# Nanobody swaps against an Actinomycetes ester cyclase

A histidine near the N terminus was the most distinctive residue of this site on an ester cyclase from Actinomycetes. It lay in a loop just ahead of a helix bearing both greasy and charged side chains. The binder was a 119-residue nanobody, numbered here sequentially rather than by an antibody scheme.

Target sequence, possibly a single domain: MTAGHTGAEAVYARYLLVLDERRWEDLGAVVHDEVTHDGRLMTREQFADLLREDVATIPDLRYELRALVVDGDHLAARLWFDCTPVRPFRGVDTRGQRVAFAEHAFYELVDGRIRSIESVVDVDAVRRQVQGG

Starting nanobody: EVQLQESGGGLVQAGGSLRLSCAASGRTFSILIVGWFRQAPGKEREFVAEIIPRVNRTYYADSVKGRFTISRDNAKNTVYLQMNSLKPEDTAVYYCAAILILEDEYGYWGQGTQVTVSS

A model of the two together, with the target as the first chain:
């Protein structure tokens, strides 16, 4: 018998829920006490601060999962965003325009919680939409 | 609070098909992991199928793989179990159950619906 709710896919589903619902107090269910984010070691609370800043920049931020690959404790995801930044985003002033872009991320789990995140956000897509506007 | 209501059970001949429905109450449907379990007379309740919201993943007991399909309809707040190629050993009370996605076990259960497969 294979129970999916105890596996990596369920952890990721829970993670996206926490992010979409801004339930930072529940982040410990899916993120380790310490996490390496793009090569920088931080506490879970420091990571939560980064997430809060993302929402401050993009109040309507929602995480749409477009693809998920799982191999043991490793996950790769393609996330899609269709949102309206209210402050400069990754150095791009969107001037209140709605933009759509992808994020591709790799995750490693330790004891069923995210311990490592490496990601790339398609900032070029954002820049092109604002310039082509 | 999560409330679950099964329907669709009945009597069917071997080789036949049935579709069970599990309607979930309220706004919690999008954050429910939903599973189907069954219990035959004199036996322990056993896992049948499970669907994880958001990540489009489904899981099945080996005994039903290839014959049963679990699916969800977000517009109707309903999870389905399509049961094909039914066998007498599929006879059981079928229960819908759920985990709120941040919880760690099935804590919400429907009342069950009887499926009887005659030979």

At the start, the nanobody surrounded target H5 with I33, E50, I52, I99 and Y106. Its CDR2 also reached target E9 and L68, while CDR3 lay against R14, L17 and V18. Each step made one or more swaps in the running best and was compared with it. All structures and outcomes here reflect a computer's prediction of the interface, not an experiment.

## Step 1: E50S+R57N

This pair of CDR2 swaps was predicted to destabilize the complex severely. Binder E50 had hydrogen-bonded to target H5 and the G4–H5 backbone. Binder R57 had formed a salt bridge with E9 and a hydrogen bond to the L68 backbone. The variant could not be placed reliably. Both replacements were probably too short for those bonds, but their effects could not be separated.

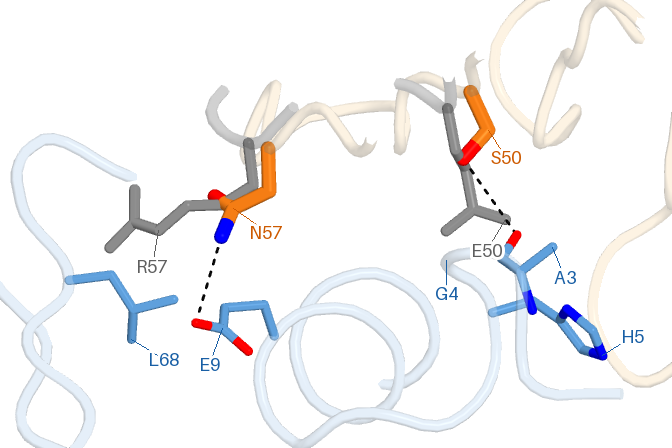
E50S+R57N near target G4, H5, E9 and L68, with old side chains gray, new ones orange and target residues blue. Throughout, dashed lines are the polar contacts of just the one model drawn; only those that persist from model to model count as bonds in the text.

## Step 2: I99T

I99T, in CDR3, was predicted to destabilize the complex greatly. Isoleucine had rested against target H5, whereas threonine made no lasting contact. Binder D104 gained bonds to H5 and R14, yet these did not compensate. The smaller, more polar side chain probably covered the histidine less well.

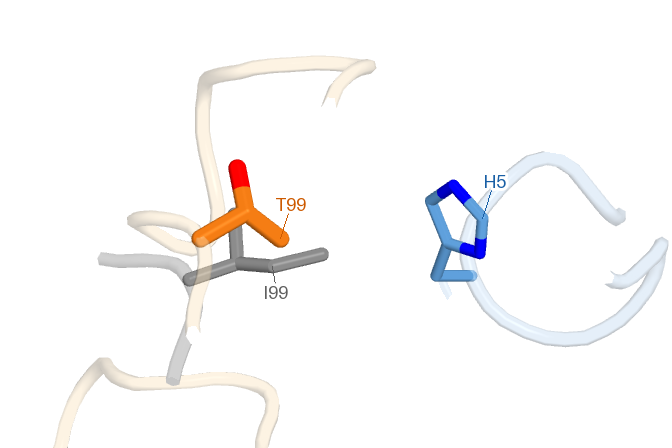
I99T beside target H5.

## Step 3: R54A+L102S

Together, R54A in CDR2 and L102S in CDR3 were predicted to stabilize the complex, and became part of the running best. Alanine gave up a salt bridge with target D20 and hydrogen bonds to the L16 and Y63 backbones, settling against A13 and L17. Binder L102 had lain across R14, L17, V18 and D26, while serine only grazed that area.

Elsewhere, binder L32 gained contact with A13 and R14, and R57 and Y59 lost their polar bonds to E9. Trimming bulky side chains may have let the loops seat better on the helix, though neither swap was tested alone.

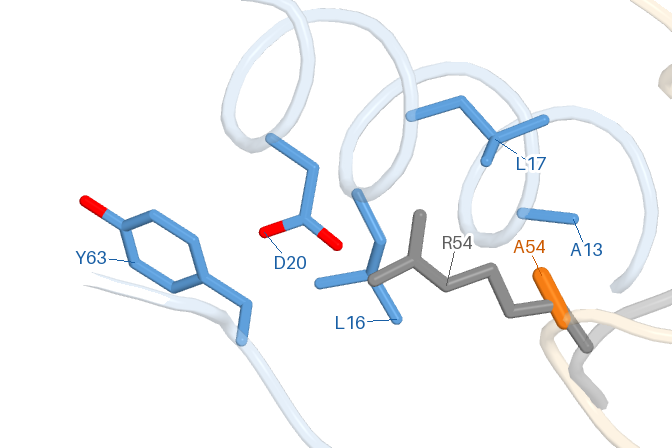
R54A with target A13, L16, L17, D20 and Y63.

## Step 4: I101S+D104T

A large destabilization was predicted for these CDR3 swaps. Serine kept the backbone hydrogen bond from position 101 to target R14 but lost isoleucine's packing against L17, V18 and R23. Threonine could not replace the salt bridge between binder D104 and R14. Either loss could have mattered, and the return of binder R57's salt bridge with E9 did not offset them.

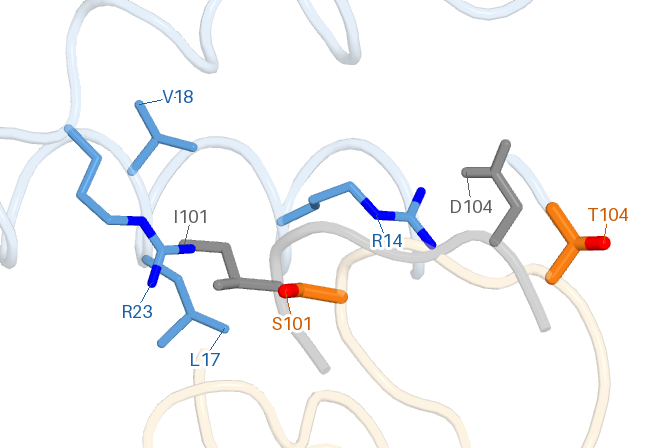
I101S+D104T with target R14, L17, V18 and R23.

## Step 5: L100Q+I101E

L100Q+I101E, in CDR3, was predicted to leave the complex much less stable. Position 100 lost its backbone hydrogen bond to target R14. Binder E101 formed a salt bridge with R23, but sat near the like charge of E21 and no longer covered L17 and V18. A charge probably suited this partly greasy patch poorly, although L100Q may have contributed.

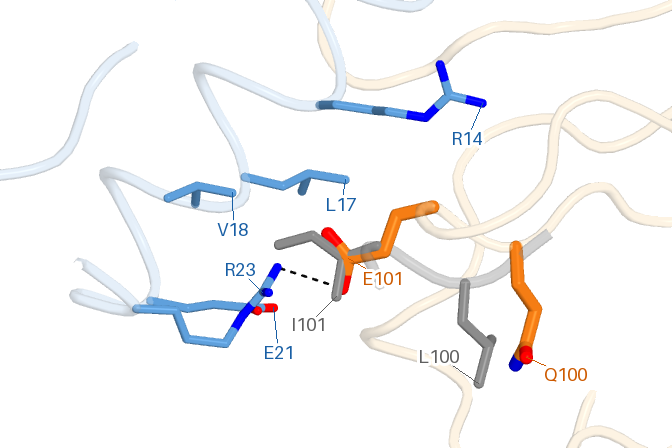
L100Q+I101E with target R14, L17, V18, E21 and R23.

## Step 6: I101V

The swap I101V was predicted to stabilize the complex and was carried forward. Valine kept the backbone hydrogen bond to target R14 and packed against R14, L17 and R23, letting go of V18. In CDR1, binder S30 gained a hydrogen bond to R23, while F29 drew back from E21. Alongside the serine and glutamate variants, this suggested that position 101 suited a compact but still hydrophobic side chain.

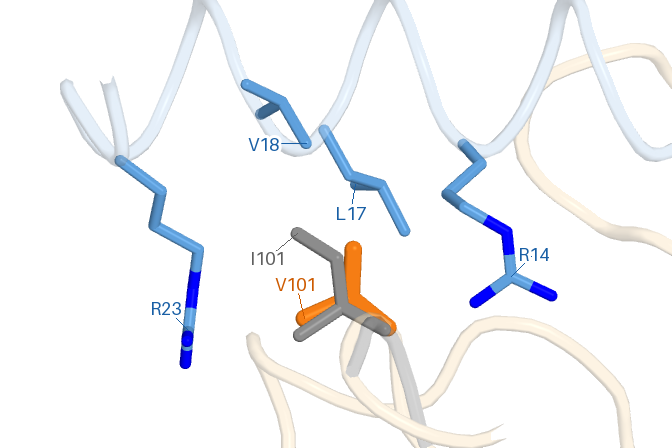
I101V with target R14, L17, V18 and R23.

## Step 7: I99L

With I99L, the complex was predicted to be sharply destabilized. Leucine touched target A10 instead of H5, and the nanobody shifted. Binder L32 lost A13 and R14, and S30 lost its bond to R23. Since leucine matches isoleucine in size and greasiness, the shape of the side chain appeared to matter here.

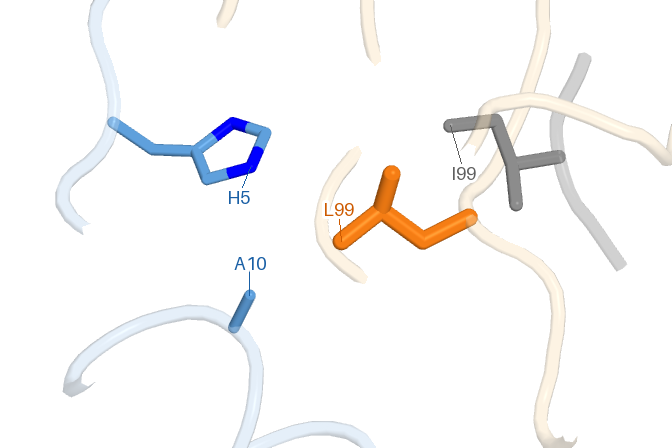
I99L with target H5 and A10.

## Step 8: V55K+E103Q

V55K in CDR2 with E103Q in CDR3 was predicted to destabilize the complex heavily. Binder V55 had nestled among target E9, Y12, A13, L65 and L68, while E103 had bonded to R14 through its backbone. No dependable binding mode emerged. A long, charged lysine in that largely hydrophobic pocket was the likelier cause, since glutamine retains the same backbone, but neither swap was isolated.

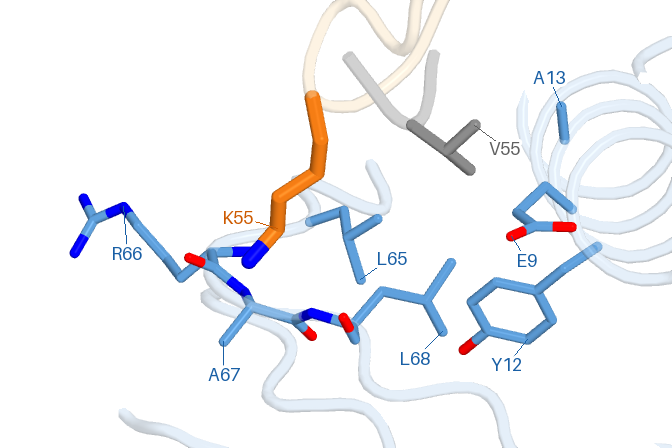
V55K, laid onto the earlier design's pose, with target E9, Y12, A13, L65 and L68.

## Step 9: S30Y+I99V

A major loss of stability was predicted for S30Y+I99V. In CDR1, binder S30 had hydrogen-bonded to target R23 and, through its backbone, to E21. Binder I99 had leaned on H5. The variant's placement was too uncertain to assign contacts. Tyrosine may have crowded the polar edge, or valine may have fallen short of the histidine.

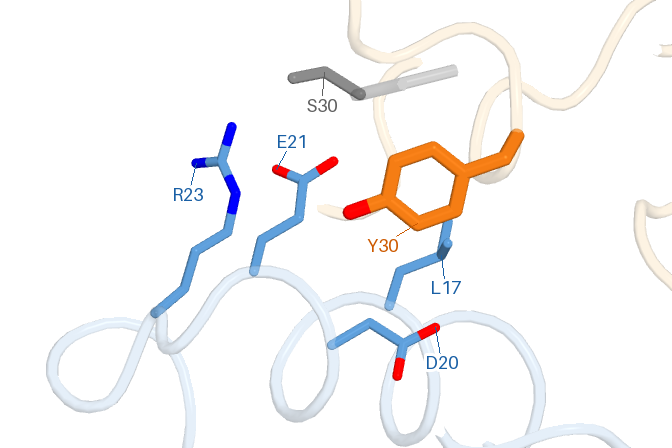
S30Y, laid onto the earlier design's pose, with target L17, D20, E21 and R23.

## Step 10: F29S

F29S, in CDR1, was predicted to leave stability essentially unchanged and was not adopted at this step. Phenylalanine had only brushed target L17 and E21, and serine hydrogen-bonded to E21. Trading a marginal contact for a probably exposed hydrogen bond seemed to be an even exchange.

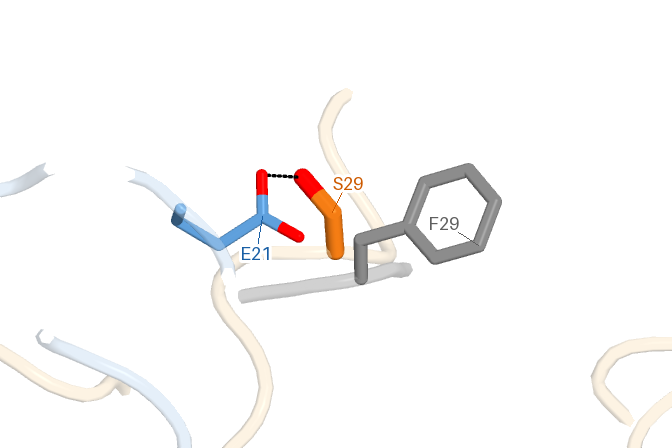
F29S beside target E21.

## Step 11: R57F+S102G

R57F+S102G was predicted to destabilize the complex. Phenylalanine lay against target H5, E9, A10 and A13 but could not make arginine's hydrogen bond to the L68 backbone. Glycine, like the serine before it, hardly met the target. The nanobody shifted, and binder L32 lost A13 and R14. The ring may have pulled CDR2 out of place, though a more flexible CDR3 could also have contributed.

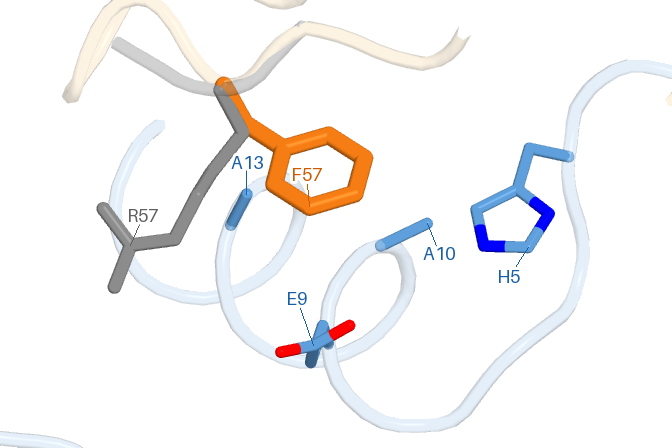
R57F, with the old binder laid onto the new pose, near target H5, E9, A10 and A13.

## Step 12: R57N+Y59M

These CDR2 swaps were predicted to destabilize the complex substantially. Binder R57 had run past target E9 to the L68 backbone, and Y59 had rested on G4. The variant found no convincing position. Asparagine lacks arginine's reach and methionine lacks tyrosine's flat ring, so either could have been responsible.

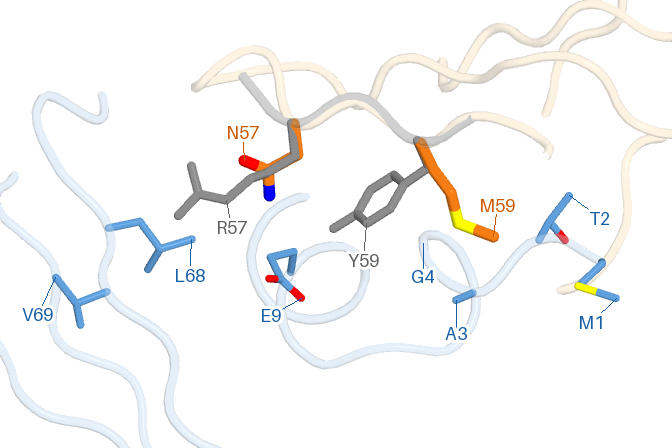
R57N+Y59M, laid onto the earlier design's pose, with target G4, E9 and L68.

## Step 13: L32I+Y59W

The prediction for L32I+Y59W was a strongly destabilized complex. In CDR1, isoleucine kept target R14 and L17 but lost A13. In CDR2, tryptophan kept G4 and added E9, while binder V55 lost Y12. Altered branching or the larger ring may have disturbed the fit, but these modest contact changes did not explain so large an effect.

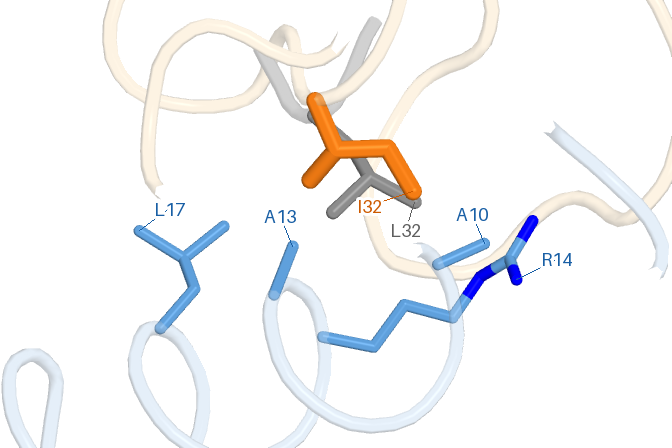
L32I with target A10, A13, R14 and L17.

## Step 14: R57M

On its own, R57M was predicted to destabilize the complex drastically, and no trustworthy arrangement remained. Methionine is long enough to mimic arginine's stem against target E9, but it has no charge and cannot donate a hydrogen bond to the L68 backbone. Arginine's polar tip therefore seemed important, consistent with the asparagine and phenylalanine variants.

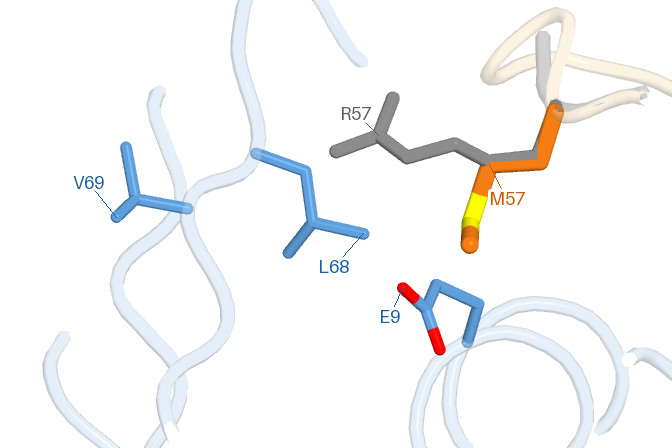
R57M, laid onto the earlier design's pose, with target E9, L68 and V69.

## Step 15: F29S+I33V

This CDR1 pair was predicted to stabilize the complex and was kept. Binder S29 again hydrogen-bonded to target E21. V33 stayed against H5, and binder E50 gained packing on that histidine. Because F29S alone had made no real difference, the gain pointed to I33V, possibly in cooperation with S29. The smaller valine may have given E50 room to settle.

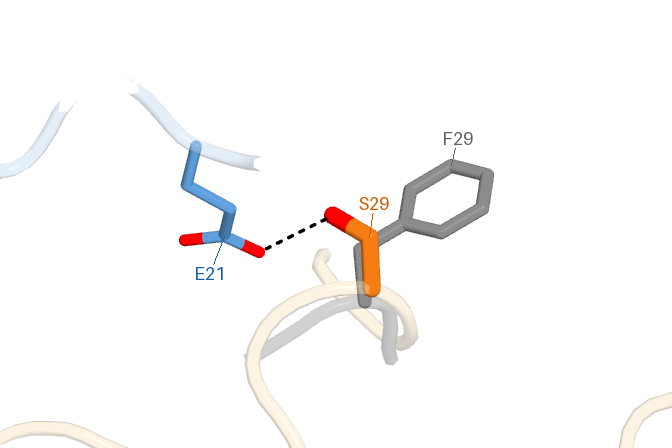
F29S next to target E21.

## The final design

The best design overall carried F29S+I33V+R54A+I101V+L102S. It was predicted to form a far more stable complex than the starting nanobody, with a confidently modelled interface.

Final nanobody: EVQLQESGGGLVQAGGSLRLSCAASGRTSSILVVGWFRQAPGKEREFVAEIIPAVNRTYYADSVKGRFTISRDNAKNTVYLQMNSLKPEDTAVYYCAAILVSEDEYGYWGQGTQVTVSS

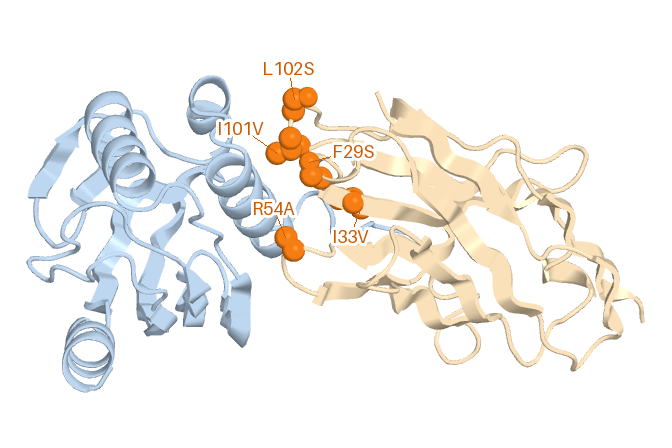
The whole final complex, with the target pale blue, the binder pale orange and side chains that differ from the start as orange spheres.

## What the target wanted from a binder

Around target H5, the predictions favored a close-fitting surround: isoleucine at binder position 99, valine at 33 and a hydrogen-bonding glutamate at 50. Toward the target's strand, they favored arginine at 57 to reach the L68 backbone. The best design also retained V55 in the pocket by Y12, L65 and L68, and Y59 over G4, although these and E50 were changed only in pairs.

Along the helix, the favored designs placed nonpolar L32, A54 and V101 over target A13 and L17. Binder D104 and the CDR3 backbone held R14, while small polar residues were accommodated at 29, 30 and 102.

The predictions argued against replacing I99 or R57, even with side chains of similar character. Less directly, they disfavored polar or charged residues at 55 and 101 and larger rings at 30 and 59. Extra salt bridges did not guarantee improvement, and every retained swap made a side chain smaller.